Interviewer: The target is the UPF0250 protein KJO69_11405 from Gammaproteobacteria. Its sequence: MTEATTEELWQFPCNMTFKAMTVARDGIENEVITEIQRHCPGDYSAQIKPSKNGNYYSVSVNIHFQSKAQVESVYKGVHQLDDVKMVL

The starting minibinder: SNYTFSILISREEDLGKEPNRASSKLVDESEDESTYIYQVTFIDDDGDEKTFLLEIDDSPIQLIRVYIDGEFYLAKVTLLN

A model of the two together, with the target as the first chain:
């Protein structure tokens, strides 16, 4: 455990459920998908789960990743969107 | 529901080192009540306080990759009750 590297922890290709915690507004899921497509070309659908207090959407997208560089690009790109509060 | 979680945070590059214990505060939950949204706070190895949103469910153990300040962290969430 003590000497594991990042490369030893990531297995590619892989399928991941990508999640963005966003402001609760119509259309934010399309902006998230558009940013994902810039880094991972493909057809995606988003599952949106609103919060009880109306503050957030949880936007989930299944993504097939080929490399860690691709994962990093998607996480960074989506996190930089103004109405995205967190990427998980 | 009134759950208590243990949350341990590590930078992904620092796996194998002592993780940081986090505190958490419930701030919302999903409309269908299947998940819970916490504000999580921890002190990193540089002494900096970091706060982020985390969505979890009532699984006994969850491993969640979190992107904070340009870096990946791993959150280990353990249900205590």

Designer: Every structure and outcome here is a computed prediction, with no binding measurements behind it.

Interviewer: The first candidate carries D28E and V66L. Binder Asp28 hydrogen-bonds to the target's Ser51–Asn53 loop and touches Tyr56, while Val66 rests on target Met86 and Leu88. Do these mutations damage binding?

Designer: They don't; predicted binding improves, and this becomes the template. Glu28 leaves Tyr56 but adds hydrogen bonds to target Asn55 and the Gly54 backbone, probably thanks to its extra methylene. Leu66 keeps only Met86, while binder Leu54 picks up Leu88. Either mutation could be responsible.

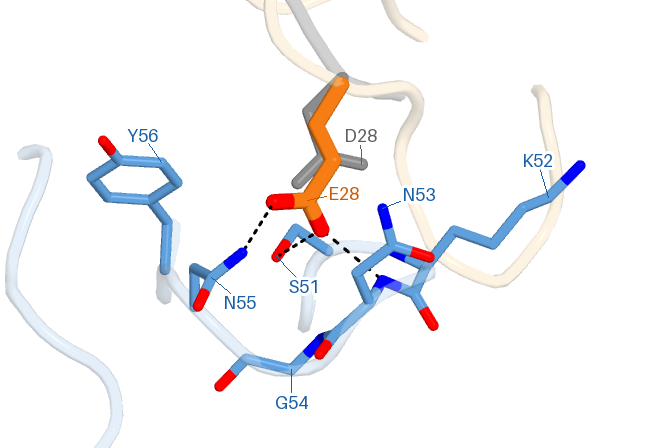
D28E beside target Ser51 to Tyr56, with the old side chain gray, the new one orange and target residues blue. Each close-up shows one of several predicted models, with close polar atoms joined by dashes; a bond that most other predictions lack is treated as absent in the text.

Interviewer: Next, S30M and E31K. Binder Ser30 touches target Lys49, and Glu31 lies against target Pro50, sharing a backbone hydrogen bond. Is this candidate worse than the template?

Designer: Yes, it's predicted to be worse. Met30 extends to Pro50 and Ser51, and Lys31 keeps the backbone bond, but binder Ser34 loses its hydrogen bond to Lys49. A positive charge near target Lys49 and Lys52 may be unwelcome.

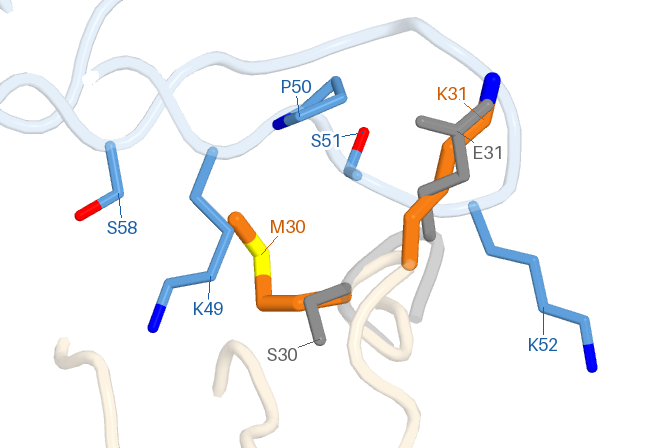
S30M and E31K with target Lys49 to Lys52 and Ser58.

Interviewer: Are S34K and D48N expected to increase affinity? Binder Ser34 has that bond to target Lys49; Asp48 has no stable contact.

Designer: No, a decrease is expected. Neither new residue holds on to the target. Replacing a hydroxyl that bonds to lysine with another lysine is a plausible cause, though both mutations make the binder less negative.

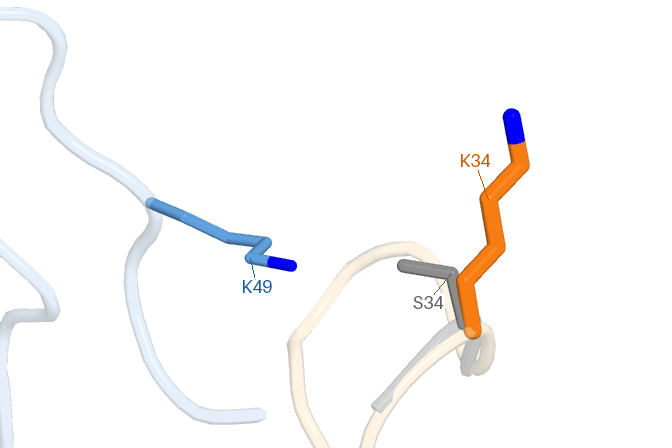
S34K with target Lys49.

Interviewer: Can L15P with S30T out-bind the template? Binder Leu15 sits against target Leu9, and Ser30 against Lys49.

Designer: No, it falls far short in the prediction. Thr30 still meets Lys49, but Pro15 loses Leu9, and binder Ile64 loses target Leu88. Proline may distort its loop as well as giving up a hydrophobic contact.

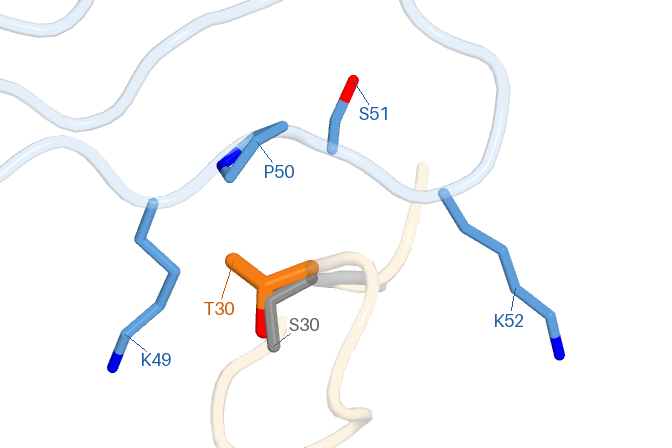
S30T with target Lys49 to Lys52.

Interviewer: What happens with S30Q and E31V, at the binder positions touching target Lys49 and Pro50?

Designer: Predicted binding gets much weaker. Gln30 only grazes the target, and binder Ser34 again loses Lys49. Val31 keeps the backbone bond, so the trouble may be the missing charge or a loop that tolerates these shapes poorly.

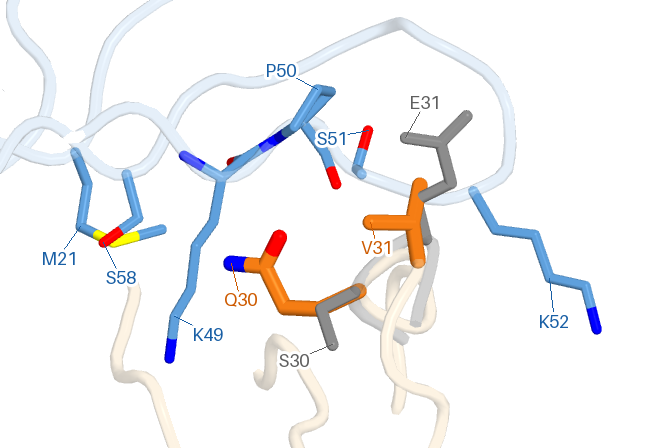
S30Q and E31V with target Met21, Lys49 to Lys52 and Ser58.

Interviewer: Take E31Y and I68W. Binder Glu31 pairs with target Pro50, and Ile68 contacts target Met86. Is binding more or less avid?

Designer: Much less avid, the model suggests. Tyr31 adds contact with Lys49, but binder Glu33 loses its salt bridge to target Lys52. Trp68 loses Met86, perhaps because the indole is too large for that spot.

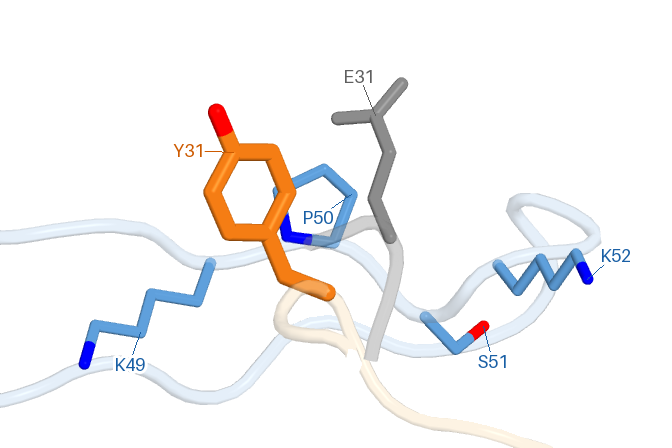
E31Y with target Lys49 to Lys52.

Interviewer: Do E28D and Y67F damage binding? Binder Glu28 grips the target's Ser51–Asn55 loop, and Tyr67 lies on target Tyr75, Lys76 and Val87.

Designer: They do; predicted binding suffers. Asp28 returns to its original contacts, giving up Gly54 and Asn55, and Phe67 loses Val87. Both side chains are shorter, so lost reach could matter at either site.

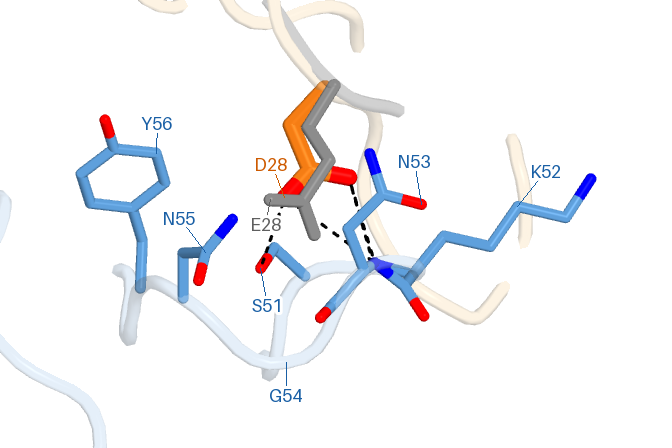
E28D with target Ser51 to Tyr56.

Interviewer: Now N20V and Y67W. Binder Asn20 has no lasting target contact, and Tyr67 touches target Tyr75, Lys76 and Val87. Is this worse than the template?

Designer: No, it's predicted to be better, and it becomes the new template. Trp67 keeps those partners, adds target His79 and forms a backbone hydrogen bond with Val87. The broader ring probably covers the target's helix more fully. Val20 stays off the interface, but an indirect contribution can't be excluded.

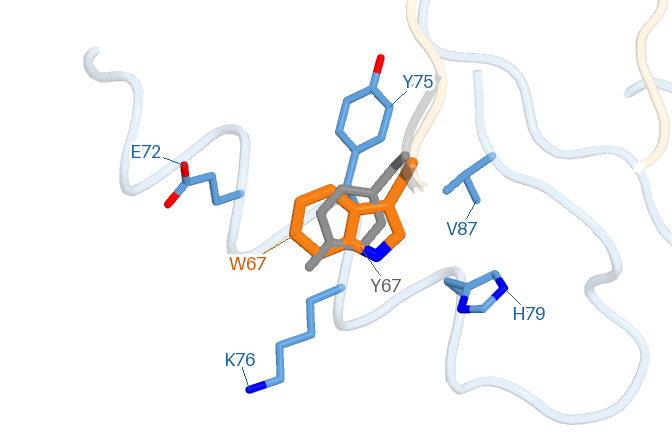
Y67W with target Glu72, Tyr75, Lys76, His79 and Val87.

Interviewer: Should we expect I9L and I56L to increase affinity? Neither binder isoleucine steadily touches the target.

Designer: No, a decrease is expected. The leucines don't engage it either, and binder Leu66 even gains target Leu88, so contacts don't explain this. Beta-branched isoleucine may simply suit these binder strands better.

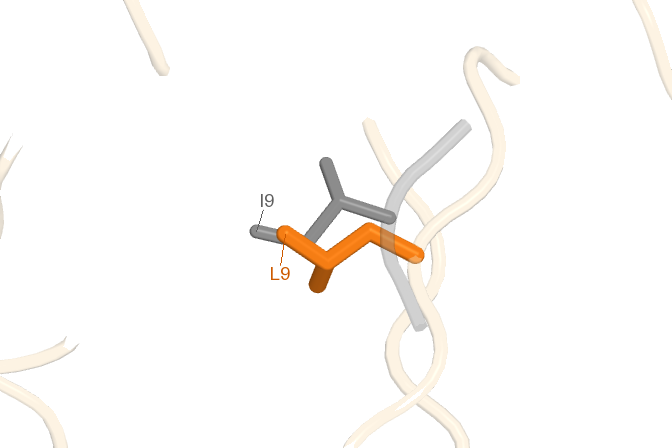
I9L, with no target residue close enough to be drawn.

Interviewer: Can E31K with I64F out-bind the template? Binder Glu31 meets target Pro50, and Ile64 meets target Leu88.

Designer: No, it's predicted to fall short. Both new residues keep those partners, but binder Glu28 loses its hydrogen bond to the target's Lys52 backbone and its packing against Asn55. The charge reversal may unsettle that region, though Phe64 could also cost something.

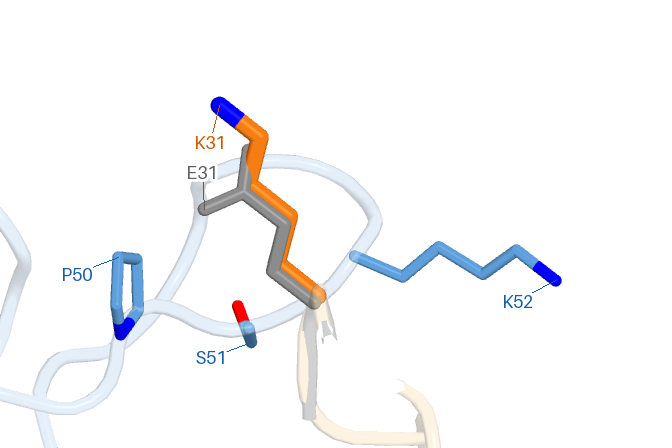
E31K with target Pro50, Ser51 and Lys52.

Interviewer: What happens if S30M and E31K go onto this template, where binder Ser30 and Glu31 still touch target Lys49 and Pro50?

Designer: Predicted binding weakens again. Met30 spreads over Lys49, Pro50 and Ser51, and Lys31 keeps Pro50, but binder Ser34 loses its bond to Lys49. The pair appears unfavorable on either template.

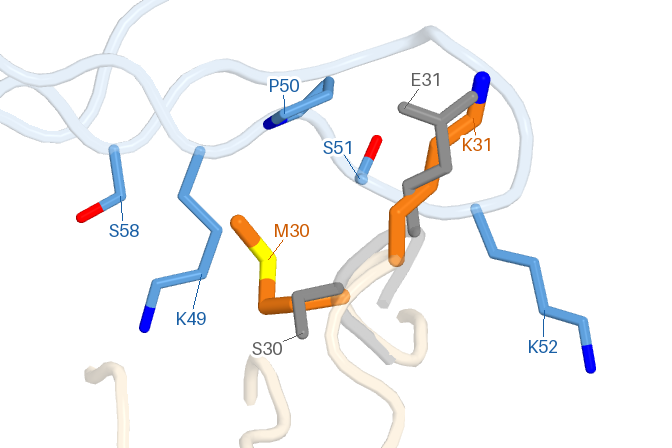
S30M and E31K with target Lys49 to Lys52 and Ser58.

Interviewer: And E31K with T35S? Binder Glu31 pairs with target Pro50, while Thr35 just brushes Lys49. More or less avid?

Designer: Less avid, according to the prediction. Ser35 gains a hydrogen bond to Lys49 and Lys31 keeps Pro50, but binder Glu33 no longer packs against target Lys52. Lys31 is the recurring suspect, although it never appears alone.

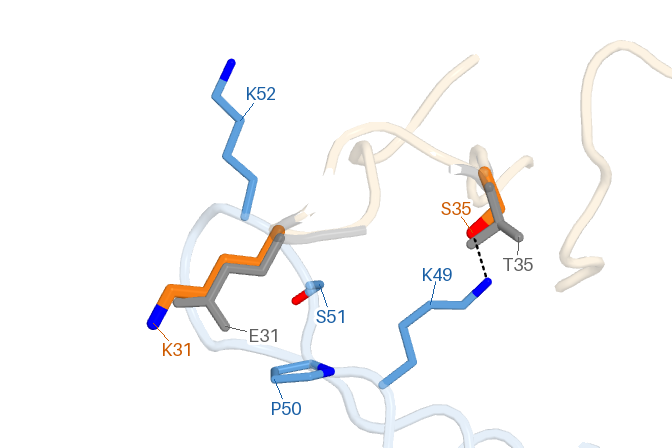
E31K and T35S with target Lys49 to Lys52.

Interviewer: Do S30M and K50H damage binding? Binder Ser30 touches target Lys49; binder Lys50 has no regular partner on the target.

Designer: They do; modelled binding suffers. His50 stays clear, while Met30 touches Lys49 and Ser51. Binder Ser34 loses its bond again, and Glu12 loses its salt bridge to target Lys68. With Glu31 intact here, bulk at position 30 may carry its own cost.

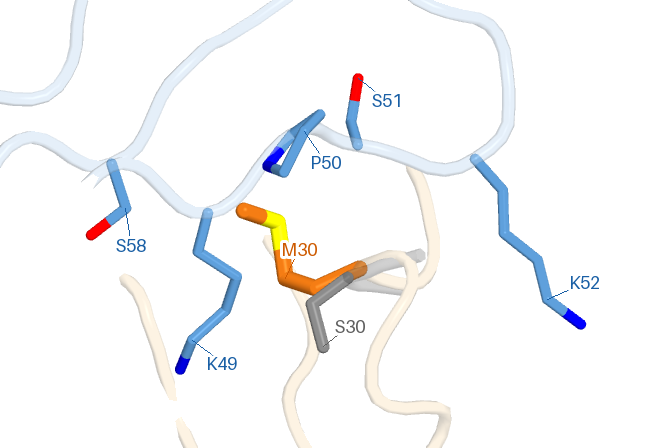
S30M with target Lys49 to Lys52 and Ser58.

Interviewer: Consider T35K and F72Y. Binder Thr35 skims target Lys49, and Phe72 nestles among target Trp10, Lys68, Val71, Glu72 and Tyr75. Is this candidate worse?

Designer: Yes, it's predicted to be far worse. The model can't place the binder reliably, so there are no contacts to interpret. Lys35 might repel Lys49, or the added hydroxyl might fit poorly in a partly hydrophobic site.

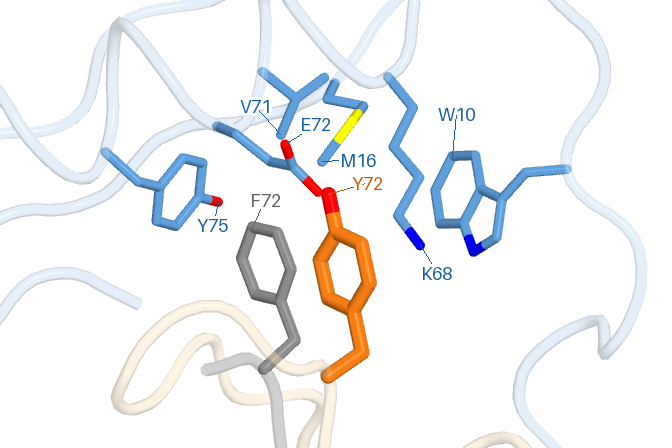
F72Y with target Trp10, Met16, Lys68, Val71, Glu72 and Tyr75.

Interviewer: Are E28L and E31K expected to increase affinity? Binder Glu28 hydrogen-bonds along the target's Ser51–Asn55 loop, and Glu31 to the Pro50 backbone.

Designer: No, a large decrease is expected, and the binding arrangement is again uncertain. Leucine's side chain can't make hydrogen bonds, which may be why this fares worse than the other Lys31 candidates.

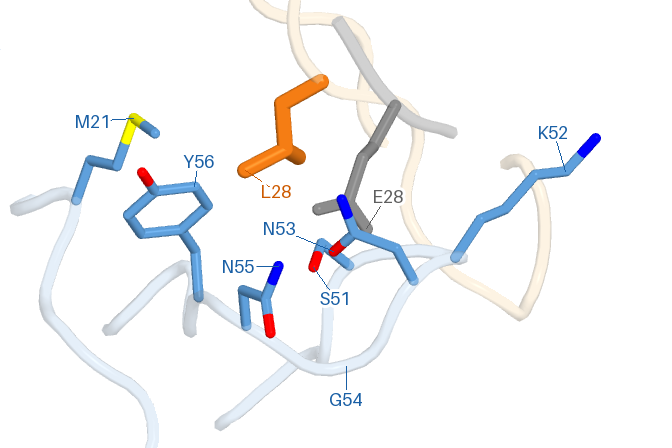
E28L with target Met21 and Ser51 to Tyr56.

Interviewer: Can E28Q with E29Q out-bind the template? Binder Glu28 holds that same loop, and Glu29 has both a backbone hydrogen bond and a salt bridge with target Lys52.

Designer: No, it falls short in the model. Gln28 keeps the hydrogen bonds but stops packing against Asn55. Gln29 keeps the backbone bond and loses the salt bridge. That suggests charge matters beyond hydrogen bonding.

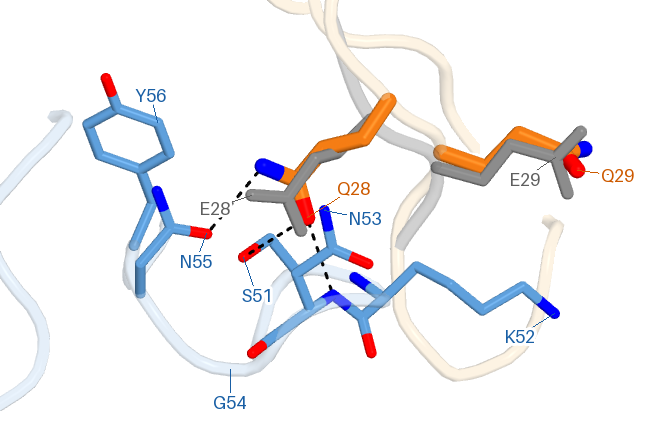
E28Q and E29Q with target Ser51 to Tyr56.

Interviewer: Which design comes out best overall?

Designer: The template carrying N20V, D28E, V66L and Y67W. It is predicted to bind better than the start, with a confidently modelled interface. Its sequence: SNYTFSILISREEDLGKEPVRASSKLVEESEDESTYIYQVTFIDDDGDEKTFLLEIDDSPIQLIRLWIDGEFYLAKVTLLN

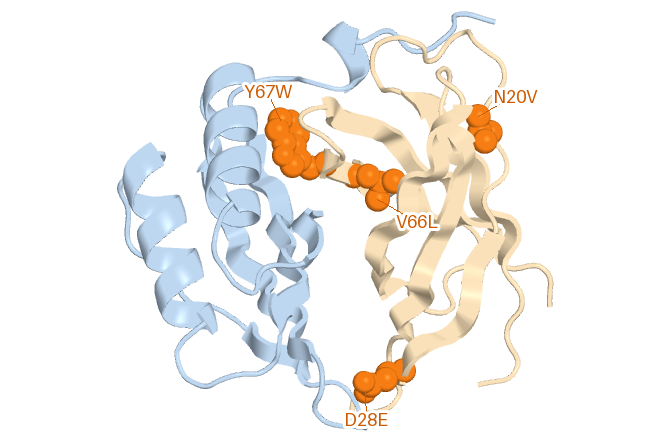
The final complex, with the target pale blue, the binder pale orange and side chains that differ from the start as orange spheres.

Interviewer: What does this target want from a binder?

Designer: Mutations come in pairs, so individual preferences are inferences. Along the target's Lys49–Asn55 stretch, the predictions favor acidic and small polar binder residues: Glu28 for reach and hydrogen bonds, Glu29 and Glu33 for Lys52, Glu31 beside Pro50, and serines at 30 and 34 for Lys49.

Elsewhere they favor mostly hydrophobic contacts. Binder Trp67 and Phe72 cover the target helix bearing Tyr75, and Leu15 meets target Leu9. Binder Phe52, Leu54, Ile64, Leu66 and Ile68 cover target Met86 and Leu88. The unmutated Ile37 and Glu55 both meet target Met21, while Glu55 and Glu12 pair with target Lys19 and Lys68.

The predictions argue against lysine at binder positions 31, 34 and 35, losing the acids at 28, 29 and 31, and enlarging Ser30. Pro15, Trp68 and Tyr72 also warrant caution, each appearing in a candidate predicted to bind far worse.